User: The target is a tRNA/rRNA methyltransferase SpoU type domain-containing protein from Lentisphaerota.

Target sequence: MQEGDRTTPVSSAVLPVVVVLDSLRSAFNVGNIFRLAEATRVERIVTCGCTATPPHPKLAKTARGCDASVPCRHVDTAAVALDELHQQGYAVYGVETAATAEVIWKAAWRLPAAIVFGNEALGISHEALARCDGFVRLPCFGTKNSINVGNCAAVVLYQVLGQWLAGREV

Starting minibinder: MREEQKEEILMAVKGLENVIKIAEKLGDKDGVKDAKEILEILKEILKERFGLSEEEIEEMVKEL

This is the structural model for those sequences.
């Protein structure tokens, strides 16, 4: 049972982050990301391409009701979504494995931010990559264990939350 | 493997420990589990590729 009723209230302020899901294959992974977005109080999720979007039975199995509480909108392509977010003043970051991406622990997030997660096999679409203002990566130097996008999203979202909370305390 | 890569992974271990603390304070047990899975992968890399013991990892992370 994963009720989580012991959560200590944090500020009612919303983390100024929009999560963009570019053609994720697994509705299971999408559901986990909805749960993470609720836990970190992300503004909303934008699903793009083939990404499972609420209402969706497989997504609901891992979302634990967060698919009803986190605002979500579907947009046909990530490129369109990112153009809209730029016009609204969001800095756009792609989560990518390229060596030229900034390691997540050194990232200084410009907020408000849109954070793009890509297809589990193919990564972020070419047109979405062209629209990213910056890239962050988790360090991954081994080949034995794969990191799924749900686990990656947890690290990324809690890291940006940590930066945002630290800035509010200074 | 370069010393720079070892240092980058050690920084990641320190960063993940902080992420886990934040998730624990919020009571997000699934977020803690997710972050711990990545932490374990990084520690395995340090042990297998760089020959560090668990104790050496803890000491080096404390120095960061």
């Amino acid at each position: 049972m994963q009720e989580g009723d012991r959560t200590t209230p944090v500020s009612s302020a919303v983390l100024p982050v929009v999560v963009v899901l570019d053609s994720l294959r697994s509705a299971f992974n999408v559901g986990n990301i909805f749960r993470l977005a609720e836990a970190t109080r992300v503004e909303r999720i934008v699903t793009c391409g083939c990404t499972a979007t609420p209402p969706h039975p497989k997504l609901a199995k891992t979302a634990r009701g967060c698919d009803a509480s986190v605002p979500c909108r579907h947009v046909d392509t990530a490129a369109v979504a990112l153009d809209e977010l730029h016009q609204q003043g969001y800095a756009v970051y792609g989560v990518e494995t390229a060596a030229t991406a900034e390691v997540i622990w050194k990232a200084a997030w410009r907020l408000p931010a849109a954070i793009v997660f890509g297809n589990e096999a193919l990564g972020i679409s070419h047109e979405a990559l062209a629209r990213c203002d910056g890239f962050v990566r988790l360090p991954c130097f081994g080949t034995k264990n794969s990191i799924n996008v749900g686990n990656c999203a947890a690290v990324v979202l809690y890291q940006v939350l940590g930066q945002w909370l630290a800035g509010r305390e200074v | 493997m370069r010393e720079e890569q070892k240092e980058e992974i050690l920084m990641a271990v320190k960063g993940l420990e902080n992420v886990i603390k934040i998730a624990e304070k919020l009571g997000d047990k699934d977020g803690v589990k997710d972050a711990k899975e990545i932490l374990e992968i990084l520690k395995e890399i340090l042990k297998e590729r760089f020959g560090l013991s668990e104790e050496e990892i803890e000491e080096m992370v404390k120095e960061l």

All structures and binding outcomes here are computational predictions, not measurements.

Is the binder's Leu42Tyr variant stronger?

Model: Yes, it is predicted to be far stronger, and it becomes the running best. Leu42, in the binder's second helix, only grazes target Pro139. Tyrosine rests against that proline and hydrogen-bonds to its backbone, so the longer reach and added hydroxyl probably help anchor this target loop.

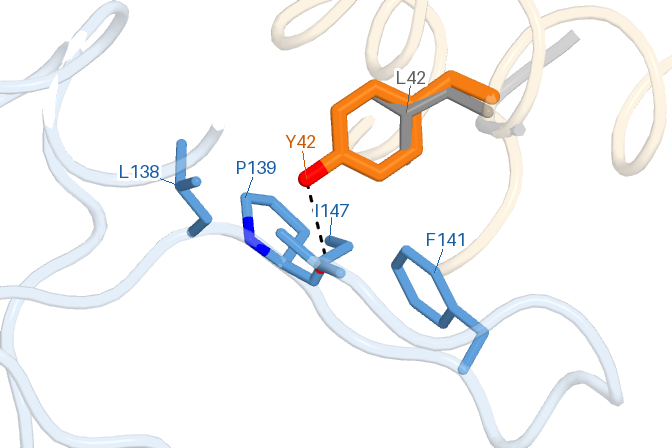
Leu42Tyr near target Pro139 and Phe141, with the old side chain gray, the new one orange and target residues blue. The close-ups each come from a single predicted structure, whose polar contacts are dashed; the discussion ignores those that don't recur across predictions.

User: With Tyr42 kept, assess whether Ala12Leu/Leu16Arg/Tyr42Asp, applied to that design, gains or loses affinity.

Model: It is expected to lose a great deal. In the first helix, binder Ala12 meets target Trp105 and Pro139, and binder Leu16 meets target Trp105 and Val155. The variant has no reliable bound structure. Putting charges against nonpolar surfaces and removing the tyrosine could both hurt, but neither effect is isolated.

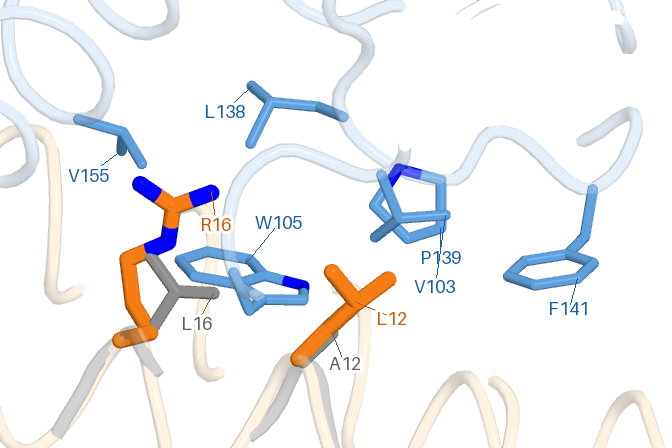
Leu16Arg and Ala12Leu overlaid on the earlier pose, near target Trp105, Pro139 and Val155.

User: Is Glu8Met/Ala23Val/Asp28Ser a weaker or stronger partner?

Model: Much weaker, the prediction suggests, with no dependable placement on the target. Binder Glu8 and Asp28 form salt bridges with target Arg137 and Arg35 respectively, which neutral replacements cannot do. Valine might also crowd target Tyr158, where binder Ala23 sits.

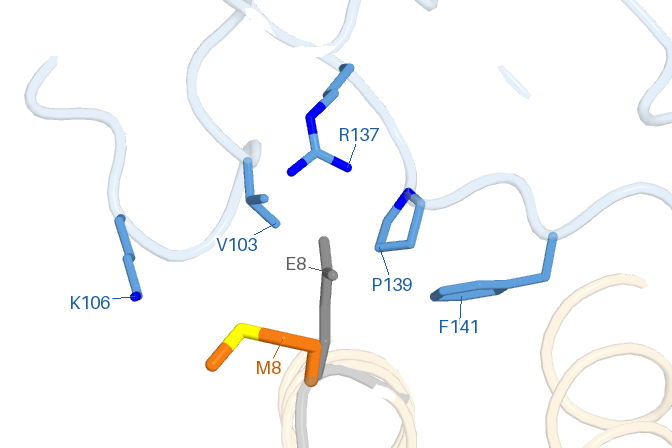
Glu8Met superimposed on the earlier pose, beside target Arg137, Pro139 and Phe141.

User: Is Leu16His/Leu26Arg/Asp34Tyr likely to hurt the interaction?

Model: Yes, predicted binding suffers badly, and the new contacts are uncertain. Binder Leu16 covers target Trp105 and Val155, while binder Leu26 only skims the surface. Binder Asp34 pairs with target Arg35 and lies against target Asn151 and Ala154. Lost hydrophobic contact, lost charge pairing or added bulk could each contribute.

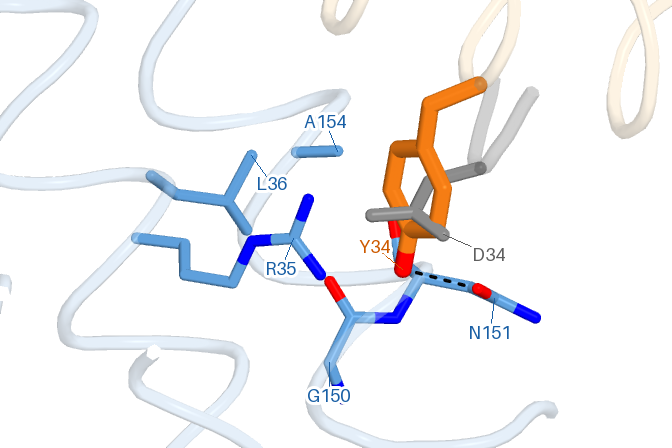
Asp34Tyr with target Arg35, Asn151 and Ala154.

User: After Val19Asn, does binding go down?

Model: Yes, computed binding goes down. Val19, in the binder's first helix, nestles among target Val155, Tyr158 and Gln159. Asparagine keeps the tyrosine contact and hydrogen-bonds to the target's Val155 backbone, which apparently cannot replace the nonpolar fit. Binder Asp28 also loses its salt bridge to target Arg35.

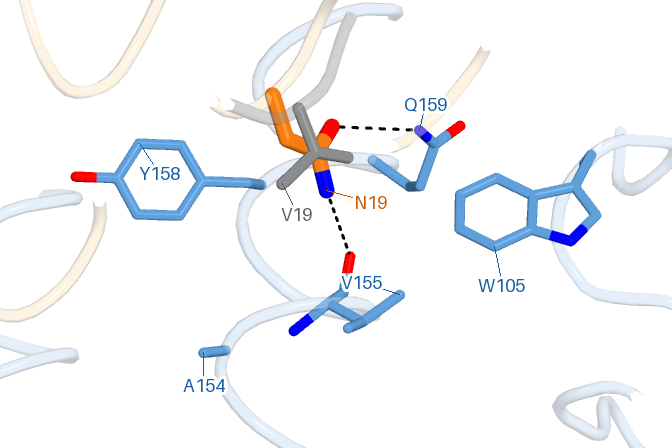
Val19Asn beside target Val155, Tyr158 and Gln159.

User: Is the Ile22Leu variant a stronger binder?

Model: No, it is predicted to bind about as well, so isoleucine stays. Both side chains meet target Tyr158 from the first helix, and leucine also reaches target Leu161 and Leu165. Binder Val19 loses contact with target Val155, possibly offsetting that gain.

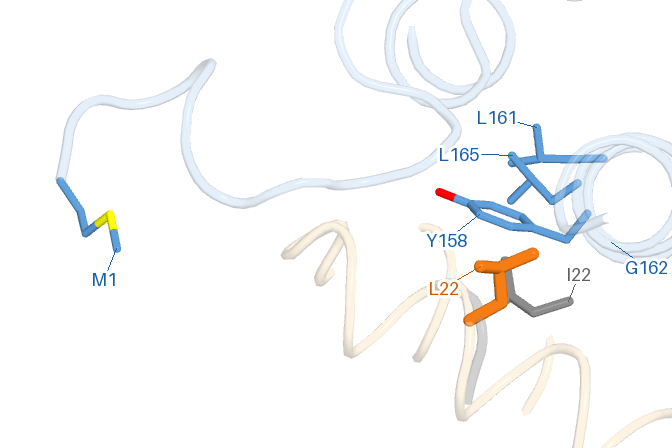
Ile22Leu with target Tyr158, Leu161 and Leu165.

User: Assess whether Asp30Glu gains or loses affinity.

Model: Likely neither; predicted affinity holds, and the substitution is not kept. Asp30, in the binder's second helix, forms salt bridges with target Arg35 and Arg64. Glutamate keeps only the latter bridge while still touching the former residue, and binder Asp34 loses its own bridge to target Arg35. This charged patch seems to tolerate some rearrangement.

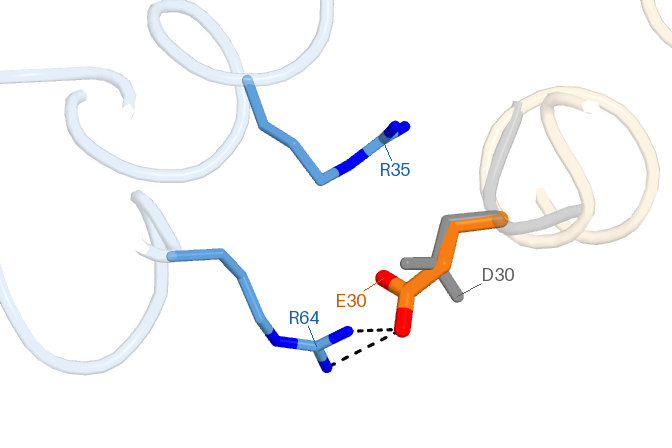
Asp30Glu near target Arg35 and Arg64.

User: Does Val19Ala make a weaker or stronger partner?

Model: Far weaker, as modelled. Where valine touches target Val155, Tyr158 and Gln159, alanine scarcely reaches the tyrosine. It is probably too small to fill the space.

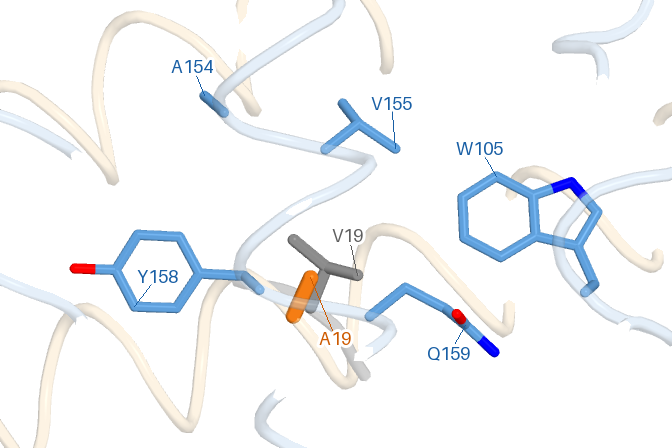
Val19Ala facing target Val155, Tyr158 and Gln159.

User: Is Ala23Gly likely to hurt?

Model: Yes, it is expected to weaken binding. Binder Ala23 sets its methyl group against target Tyr158, and glycine all but loses that contact. The bridge from binder Asp28 to target Arg35 also disappears, despite gains elsewhere. Glycine may additionally loosen the first helix.

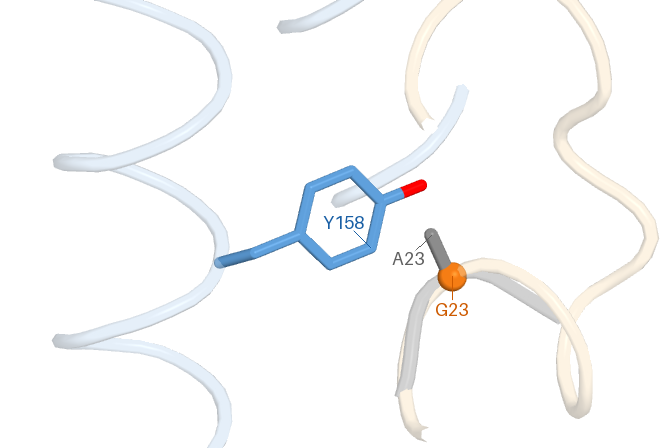
Ala23Gly next to target Tyr158.

User: Does binding drop with Ala23Asn?

Model: Yes, predicted binding drops sharply, and no trustworthy complex emerges. Together with the glycine step, this suggests that the space beside target Tyr158 suits a methyl group better than an empty gap or a larger polar group.

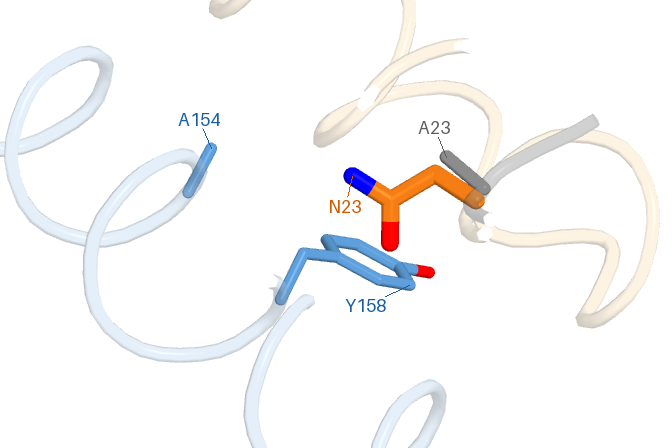
Ala23Asn laid over the earlier pose, with target Ala154 and Tyr158.

User: Is Val19Tyr a stronger binder?

Model: No, it is predicted to be much weaker, with no clear binding arrangement. The aromatic ring is plausibly too large for valine's niche among target Val155, Tyr158 and Gln159.

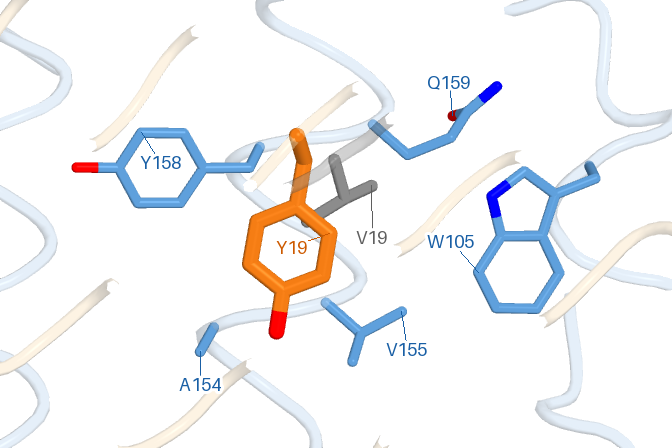
Val19Tyr near target Trp105, Val155 and Tyr158.

User: Assess whether Ala12Trp gains or loses affinity.

Model: A large loss is predicted. Tryptophan keeps alanine's contact with target Trp105 but trades target Pro139 for Leu138 and Val155. Binder Val19 meanwhile loses its contact with that valine, so the bulky ring may disturb the neighbouring fit.

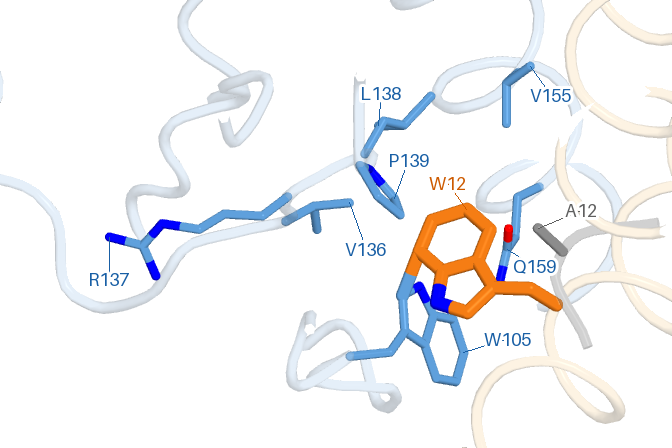
Ala12Trp among target Trp105, Leu138, Pro139 and Val155.

User: Is Val19Thr a weaker or stronger partner?

Model: Much weaker, according to the prediction. Threonine retains target Tyr158 but loses target Val155 and Gln159, and a backbone hydrogen bond between binder Asp34 and target Asn151 goes too. Since threonine is shaped much like valine, this site appears to need nonpolar character as well as suitable size.

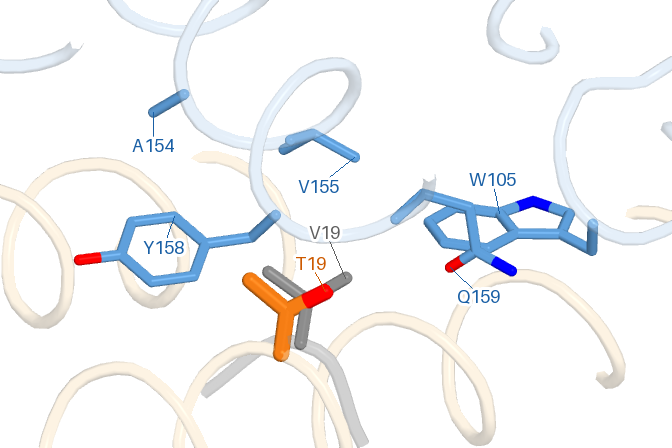
Val19Thr with target Val155, Tyr158 and Gln159.

User: Is Gly15Gln likely to hurt the interaction?

Model: No, it is predicted to help, and it joins Tyr42 in the running best. Gly15, in the binder's first helix, hardly reaches target Trp105, whereas glutamine lies against it. That contact, perhaps with a steadier helix, seems to outweigh binder Glu8 losing its bridge to target Arg137 and its contact with target Pro139.

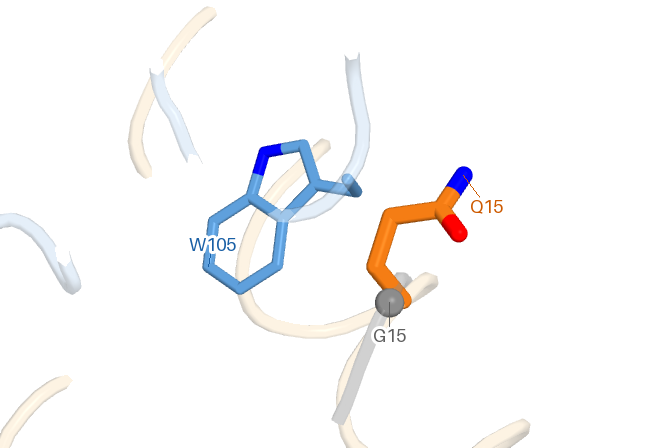
Gly15Gln beside target Trp105.

User: After Asp28Tyr, does binding go down?

Model: Yes, computed binding falls steeply, and the variant cannot be placed reliably. From the binder's loop, Asp28 pairs with target Arg35, touches target Ala39 and Tyr158, and hydrogen-bonds to the latter. A large neutral ring probably cannot reproduce that network.

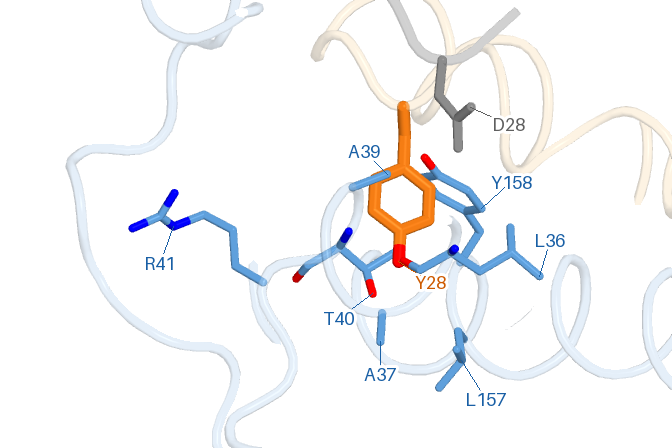
Asp28Tyr overlaid on the earlier pose, near target Ala39 and Tyr158.

User: Is Ala12Ser/Ala35Val/Ile38Val a stronger binder?

Model: Yes, it is modelled as stronger, and all three substitutions enter the running best. Binder Ser12 adds a hydrogen bond to target Trp105 while giving up target Phe141. In the second helix, binder Val35 presses against target Ala154 and Val155, where alanine only brushes the latter. Binder Val38 keeps target Asn151 and exchanges target Leu138 for Ile147 and Val155. The helix may sit more snugly, but no single substitution can take the credit.

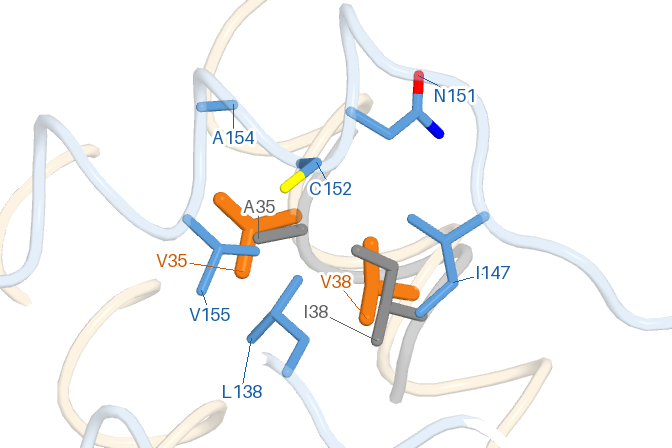
Ile38Val and Ala35Val with target Ile147, Asn151, Ala154 and Val155.

User: Assess whether Ser12Ile/Gln15Ile/Lys25Phe gains or loses affinity.

Model: It is expected to lose affinity. Binder Ile12 adds contacts with target Pro139 and Phe141 but lacks serine's hydrogen bond to target Trp105. Binder position 15 still touches that tryptophan, and position 25 has no consistent contact either way. Binder Glu8 loses its bridge to target Arg137, and binder Leu16 leaves target Trp105. These losses may matter, though the substitutions' effects cannot be separated.

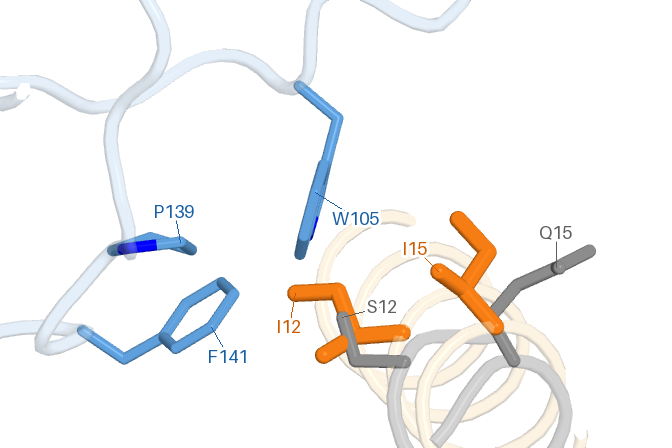
Ser12Ile and Gln15Ile near target Trp105, Pro139 and Phe141.

User: Is Ile41Met a weaker or stronger partner?

Model: Apparently neither, as predicted binding stays level, and isoleucine remains. This side chain in the binder's second helix shifts from target Asn145 to Ile147, which binder Tyr42 stops touching. The exchange seems roughly even.

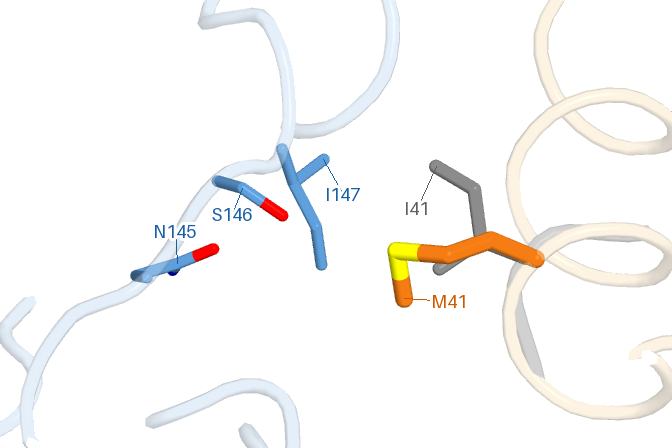
Ile41Met beside target Asn145, Ser146 and Ile147.

User: Which design is best overall, and what does this target want?

Model: The best carries Ala12Ser/Gly15Gln/Ala35Val/Ile38Val/Leu42Tyr. It is predicted to bind far better than the starting design, with a confidently modelled interface.

Its sequence: MREEQKEEILMSVKQLENVIKIAEKLGDKDGVKDVKEVLEIYKEILKERFGLSEEEIEEMVKEL

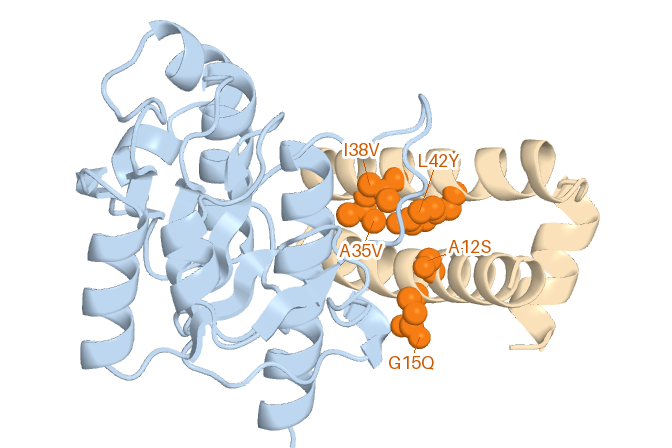
The whole final complex, with the target pale blue, the binder pale orange and side chains that differ from the start as orange spheres.

The predictions favor closely fitted nonpolar side chains against the target helix bearing Val155 and Tyr158. On the binder, that means valine at 19 and alanine at 23, accompanied by Leu16, Val35 and Val38, whose support comes only from combined substitutions. They also favor tyrosine at binder position 42 to reach the backbone of target Pro139, and glutamine at 15 with a small residue at 12 against target Trp105. Acidic binder residues face the target's arginines, with the clearest case for Asp28 beside target Arg35 and Tyr158.

Binder positions 22, 30 and 41 accept conservative substitutions without predicted gain. The predictions argue against bulk at 12 or 28, glycine or asparagine at 23, and smaller, polar or aromatic replacements at 19.